Substitutions in a minibinder against a NIPSNAP family protein

The target was a NIPSNAP family protein from Actinomycetes, and the binder was a helical minibinder of 67 residues.

Target sequence: MFYEIRRENGFPGKGDDLARSMADQVIPVHEANGMTVLGSFRIPDEDAVVWIRRFTSVAEKVEILEAVHESAEWQGIEEAVAGVVKNSETTRLEALPGSALQ

Starting binder: DLIEELKGMKRSEIRKELKKRAKQAKNDPKAREEFLKFLDEVAKELGFSGFEFYELLEYILAIFESK

Predicted complex (target, then binder):
Amino acid sequence: MFYEIRRENGFPGKGDDLARSMADQVIPVHEANGMTVLGSFRIPDEDAVVWIRRFTSVAEKVEILEAVHESAEWQGIEEAVAGVVKNSETTRLEALPGSALQ
Amino acid sequence: DLIEELKGMKRSEIRKELKKRAKQAKNDPKAREEFLKFLDEVAKELGFSGFEFYELLEYILAIFESK
């Protein structure tokens, strides 16, 4: 079991559009295909969104992403966010001893 | 030229082909490195948006971890 923080960096001035697209379209499609999303956040004063995912295994992550990319909802999302998301970064996390998230 | 062959394909078939090649490369560190360089070149030549590229890259990196 592991966690990821994924940061979506938007184009300059697109932070509100990015937050809306992530909350209304991108994250819901991932959840609908089985991803556990623990939270999502707009970074104040930046054009960026951070969301936190949990996976039981790398194999589960592969299965979920494959299902997302094959879903009917996905195709409309790619066009909607093409002018909004510039790049993305992912950081792998493992729980510390005593963390409330294990 | 492989990139020219990809240009003649539907975008969905390009993504399937790239995923297939990632699976073929996953067990050889040199092949993975070479594939990531190729992927970057494909994204530039075919005009992938950042969203499209980084979503595909996330899947490919997970494939590389799934040994």
């Amino acid at each position: 079991m592991f966690y990821e923080i994924r940061r979506e960096n938007g184009f300059p001035g697109k932070g509100d559009d990015l937050a809306r697209s992530m909350a209304d379209q991108v994250i819901p499609v991932h959840e609908a295909n089985g991803m556990t999303v623990l939270g999502s956040f707009r970074i104040p004063d930046e054009d960026a969104v951070v969301w936190i995912r949990r996976f039981t295994s790398v194999a589960e992550k592969v299965e979920i992403l494959e299902a997302v990319h094959e879903s009917a909802e996905w195709q409309g999302i790619e066009e909607a966010v093409a002018g909004v998301v510039k790049n993305s970064e992912t950081t792998r996390l493992e729980a510390l001893p005593g963390s409330a998230l294990q | 030229d492989l990139i020219e062959e990809l240009k003649g394909m539907k975008r969905s078939e390009i993504r399937k082909e790239l995923k297939k090649r990632a699976k073929q490369a996953k067990n050889d560190p040199k092949a993975r490195e070479e594939f990531l360089k190729f992927l970057d070149e494909v994204a530039k030549e075919l005009g992938f948006s950042g969203f499209e590229f980084y979503e595909l890259l996330e899947y490919i990196l997970a494939i590389f971890e799934s040994k």

The site spanned helices and strands of the target. It included a hydrophobic patch (Val26, Trp74, Val81, Val85) near Glu78, a basic cluster (Arg6, Arg53, Lys61), and a helix face bearing Val62, Leu65, Glu66 and His69. The binder met it mainly through helix 4, with further contacts from helix 2. All structures were computer models, and all effects on binding were predicted from them rather than measured. Each step was compared with the baseline, the best design up to that point.

1. The substitution I63D ranked far lower than the starting design. The binder's Ile63, in helix 4, had rested against target Val62, and with aspartate the binder could not be placed reliably. Setting a charge against a nonpolar side chain probably cost hydration and returned no favorable contact.

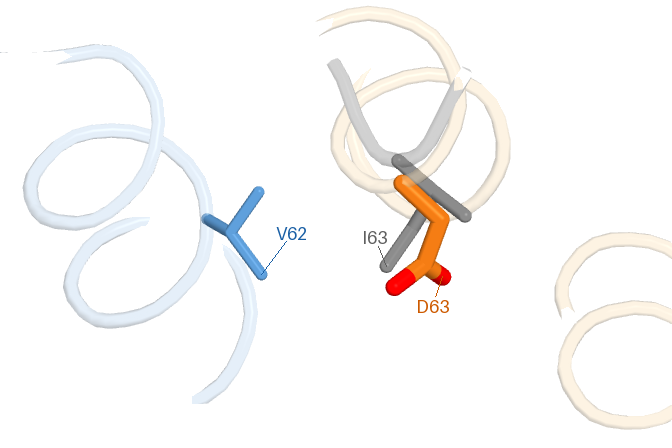
I63D overlaid on the baseline pose beside target Val62, with the old side chain gray, the new one orange and the target residue blue. In every panel, a dashed line is a polar contact in that particular model; the text counts only contacts that most of the models share.

2. Together, S49W and S66T lowered the ranking. Both lay in binder loops. Ser49 had touched target Ala82, whereas tryptophan found no stable partner, and position 66 only grazed target Val58 and Val62 with either side chain. The binder's Phe51 also lost contact with target Glu78, although its Glu55 gained a hydrogen bond to target His30. Neither substitution could be blamed individually.

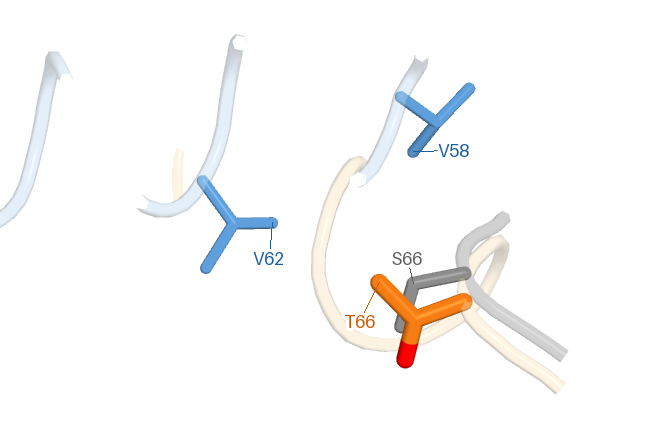
S66T with target Val58 and Val62.

3. With A62K, the design ranked much lower. The binder's Ala62, in helix 4, had sat against target Lys61, and the variant gave no dependable binding arrangement. A long, positive side chain may have both crowded and repelled that lysine.

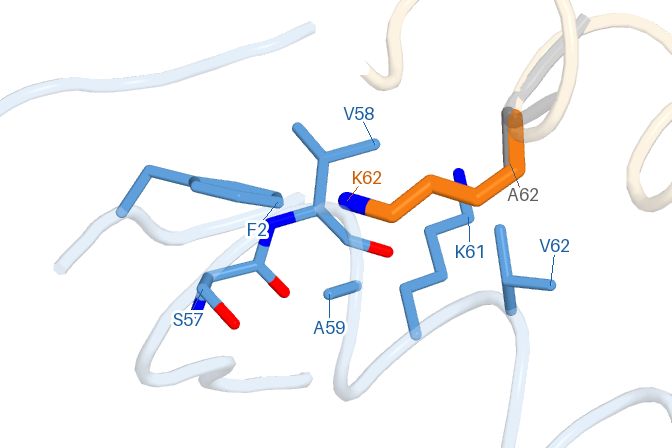
A62K overlaid on the baseline pose near target Val58, Lys61 and Val62.

4. F51M left the ranking essentially unchanged. The binder's Phe51 projected from helix 4 into the hydrophobic patch. Methionine kept the contacts with target Val26, Trp74, Val81 and Val85 while losing Ile77 and Glu78, suggesting that a flexible nonpolar chain could stand in for the ring. The baseline retained phenylalanine.

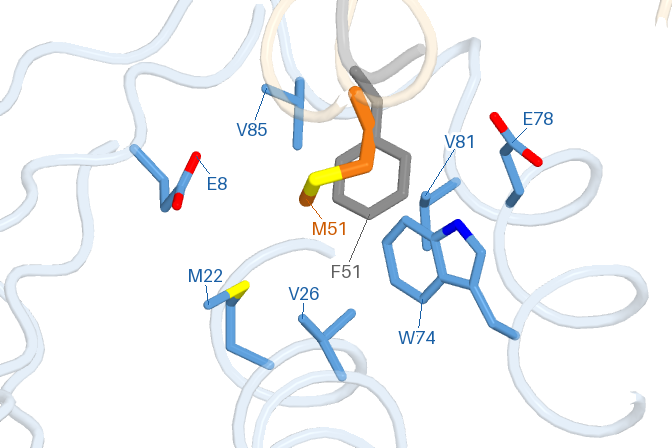
F51M among target Val26, Trp74, Val81 and Val85.

5. The helix 4 pair E52N and Y59I ranked lower. Asparagine removed a negative charge close to target Glu78 but scarcely reached the target. The binder's Tyr59 had lain across target Val62, Leu65 and Glu66, and isoleucine exchanged the Val62 contact for His69. The smaller side chains may have fitted less closely, but their effects could not be separated here.

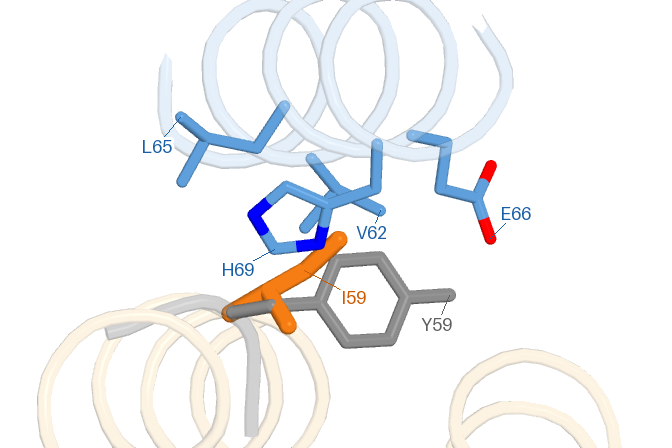
Y59I with target Val62, Leu65, Glu66 and His69.

6. R15K ranked higher and entered the baseline. At this helix 2 position, both arginine and lysine formed a salt bridge with target Glu78. The differences appeared elsewhere: the binder's Phe51 gained a backbone-to-backbone hydrogen bond with target Val85, while its Ser49 and Tyr59 lost contact with target Ala82 and Val62, respectively. The shorter lysine may have let the binder settle differently while preserving the charge pair.

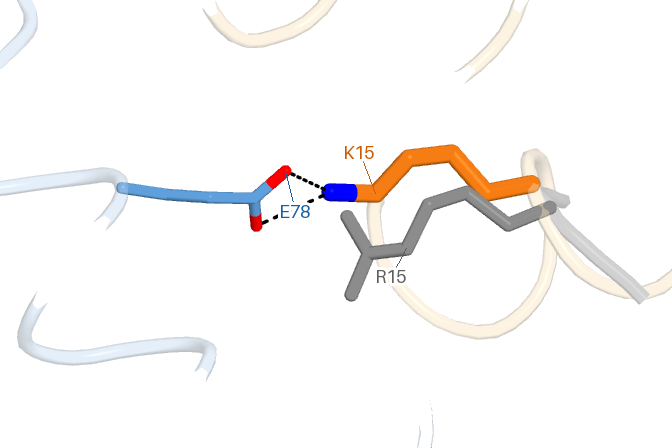
R15K with target Glu78.

7. Against this baseline, E52Q ranked far lower. Glutamine lay against target Glu78 without the like-charge repulsion of the binder's Glu52, which would ordinarily seem helpful. However, the binder's Glu55 lost its hydrogen bond to target His69, which binder Tyr59 now touched. That loss may have contributed, though the contacts did not clearly explain so large a drop.

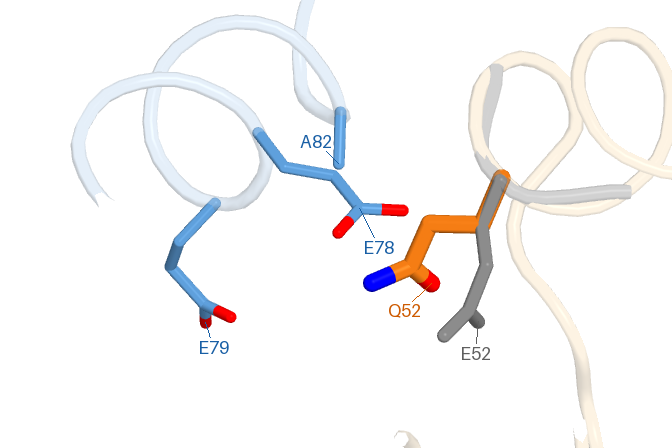
E52Q with target Glu78, Glu79 and Ala82.

8. Combining G50W and A62W sent the ranking sharply lower. In helix 4, the binder's Gly50 had only brushed target Val85 and Lys86, while its Ala62 met target Lys61. With two tryptophans, the model gave no trustworthy placement. Their bulk probably obstructed the helix's approach, although either one could have been responsible.

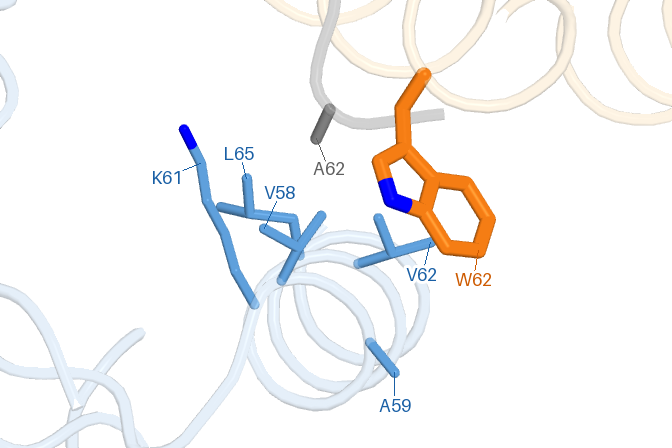
A62W overlaid on the baseline pose near target Val58, Lys61, Val62 and Leu65.

9. F51W ranked far below the baseline. Tryptophan stayed in the hydrophobic patch and reached target Glu8 and Met22, but it lost the contact with target Glu78 and the backbone hydrogen bond to Val85. The larger ring may have displaced the binder's backbone, so reaching new neighbors did not imply a better fit.

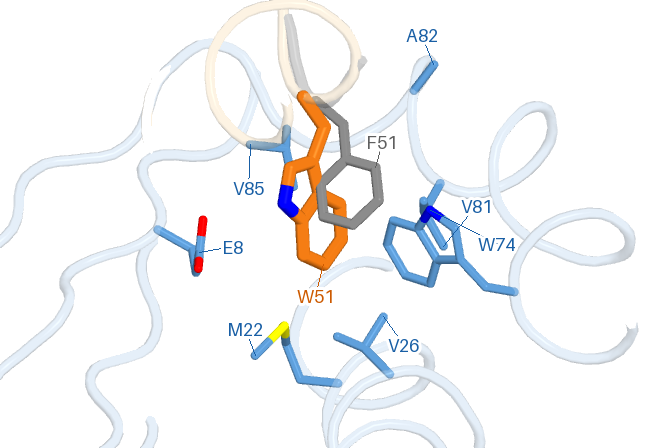
F51W among target Glu8, Met22, Val26, Trp74, Val81 and Val85.

10. Made alone, E52N ranked much lower. Asparagine only skimmed target Glu78 and Ala82. The binder's Phe51 also lost contact with target Glu78, and its Glu55 lost a salt bridge to target Arg6. Since both neutral amides had fared poorly, the binder's Glu52 may have helped position its helix despite the nearby negative charge.

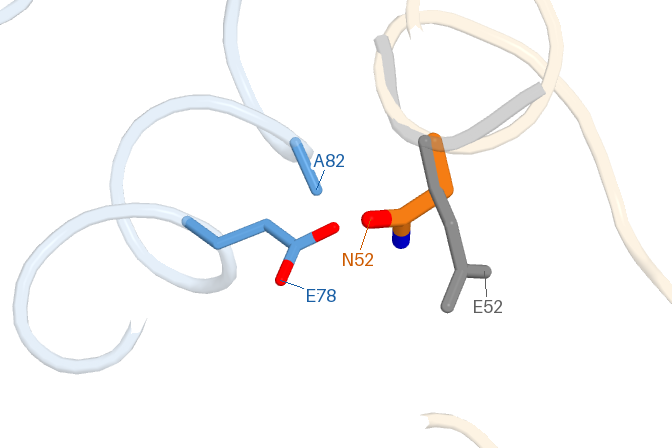
E52N with target Glu78 and Ala82.

11. The Y54W variant ranked far lower. Like the binder's Tyr54 in helix 4, tryptophan lay against target Asn87 and Ser88 and hydrogen-bonded through its backbone to target Arg6. The binder's Ser49 regained target Ala82, but the backbone bond between binder Phe51 and target Val85 disappeared. The larger ring may have shifted the helix, although these modest changes left the size of the effect unexplained.

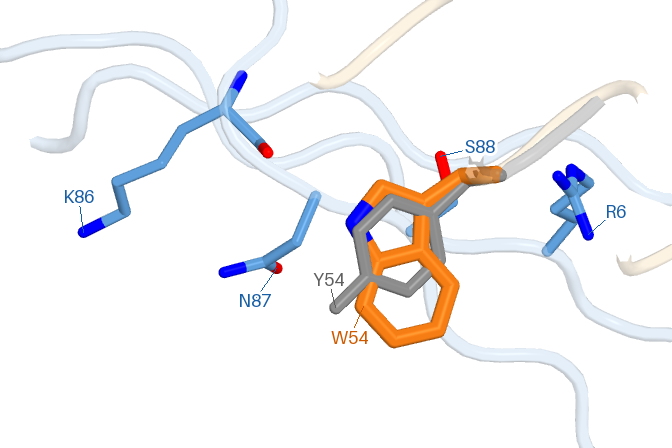
Y54W with target Arg6, Lys86, Asn87 and Ser88.

12. E55D and E58D together ranked higher, and both were carried forward. Each shortened an acidic side chain in helix 4 by one methylene group. The binder's Asp58 kept the salt bridges to target Arg6, Arg53 and Lys61 but no longer touched Leu65. Its Asp55 lost the salt bridge to target Arg6 and lay near the negative charge of Glu78 instead of Glu8. It kept its contact with target Trp74 and its hydrogen bond to His69, and now also packed against that histidine, as did binder Lys19 and Tyr59. The backbone bond to target Val85 was lost, so it was evidently dispensable here. The shorter acids may have seated the helix more snugly, but neither was tested alone.

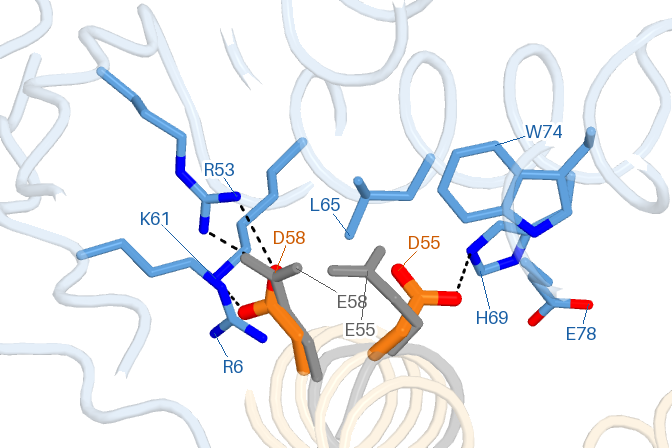
E55D and E58D with target Arg6, Arg53, Lys61, His69 and Trp74.

13. With Y54N and F64L, the ranking fell far below the new baseline. The binder's Asn54 kept tyrosine's partners and added a hydrogen bond to the backbone of target Ser88, while its Asp55 stopped packing against target His69. Position 64, also in helix 4, had no lasting target contact before or after. The cause could have been lost aromatic surface at position 54, altered packing within the binder at position 64, or both.

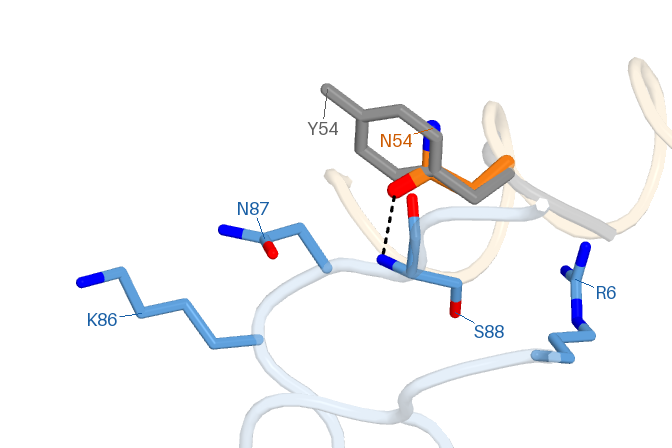
Y54N with target Arg6, Lys86, Asn87 and Ser88.

14. F51W, repeated on the baseline carrying both aspartates, ranked lower. Tryptophan gained target Val26 and lost Glu78, while keeping Trp74, Val81 and Val85. This time there was no backbone bond to Val85 to lose, which suggested that the larger ring itself suited the patch less well.

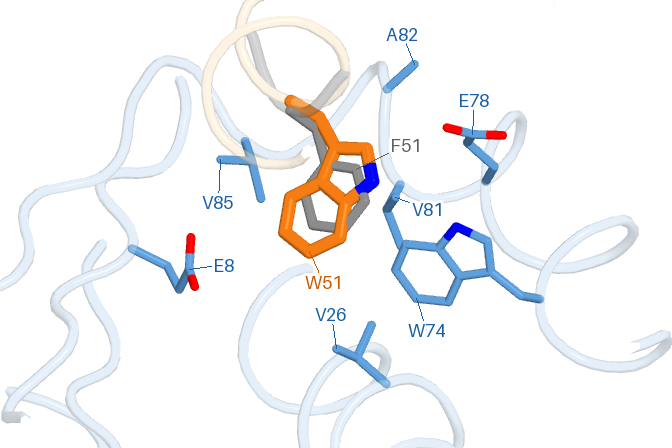
F51W among target Val26, Trp74, Glu78, Val81 and Val85.

15. I63F ranked about level with the baseline and was not retained. Phenylalanine rested on target Val62 as isoleucine had. The binder's Glu52 gained contact with target Glu78, but its Lys19 lost packing against target His69 and its Lys23 lost a salt bridge to target Glu66. Taken with step 1, this suggested that nonpolar character mattered more than exact shape at position 63.

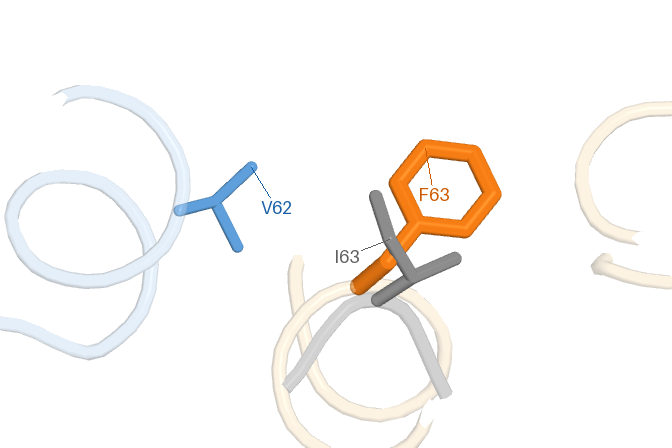
I63F with target Val62.

16. Pairing F51W with E65D gave a lower ranking. Tryptophan added target Val26 to the contacts that phenylalanine had made. At the end of helix 4, the binder's Asp65 preserved glutamate's contact with target Val58 and salt bridge to Arg92. The contacts offered no clear cause. The decline resembled that of F51W alone, leaving no sign that E65D compensated.

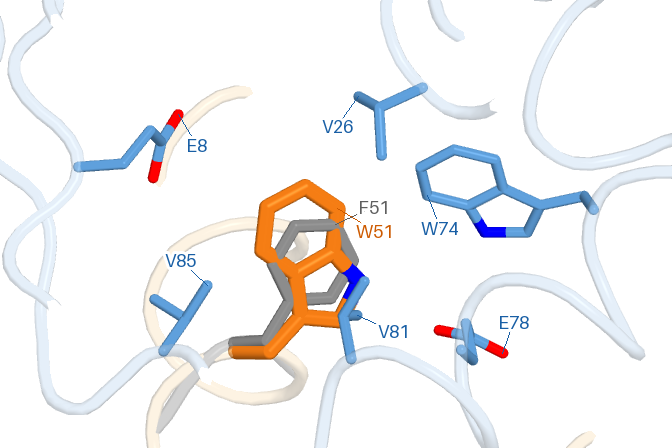
F51W with target Glu8, Val26, Trp74, Glu78, Val81 and Val85.

The best design came from step 12 and carried R15K, E55D and E58D. It ranked far higher than the start, and its interface was predicted with confidence.

Final binder: DLIEELKGMKRSEIKKELKKRAKQAKNDPKAREEFLKFLDEVAKELGFSGFEFYDLLDYILAIFESK

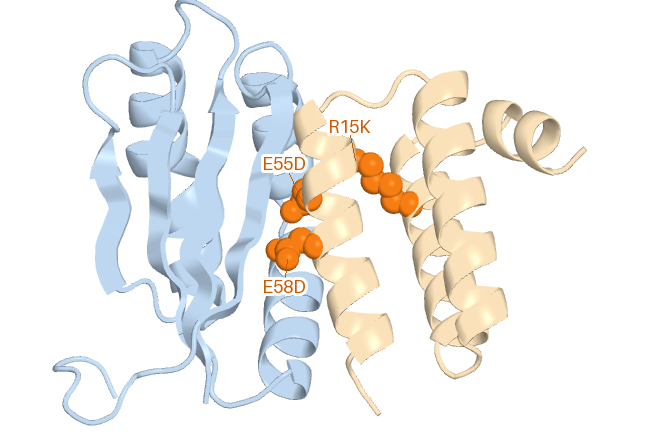
The final complex, with the target pale blue, the binder pale orange and the side chains from R15K, E55D and E58D as orange spheres.

The predictions favored a binder whose helix 4 matched both the nonpolar and the charged parts of the site. Binder position 51 suited phenylalanine, or methionine in the one background tested, against target Trp74, Val81 and Val85. Tyrosines at 54 and 59 covered the target's strand and helix face, position 62 suited a small alanine, and position 63 accepted isoleucine or phenylalanine. Aspartates at 55 and 58 were favored as a pair, facing target His69 and the basic cluster, respectively. Around them, binder Lys15, Lys23 and Glu65 formed salt bridges with target Glu78, Glu66 and Arg92, in that order, and binder Lys19 hydrogen-bonded to target His69.

The predictions disfavored tryptophan at binder position 51 or 54, lysine at 62, aspartate at 63, and a neutral amide in place of Glu52. The gains in predicted binding came from slightly shorter side chains that kept their original charge.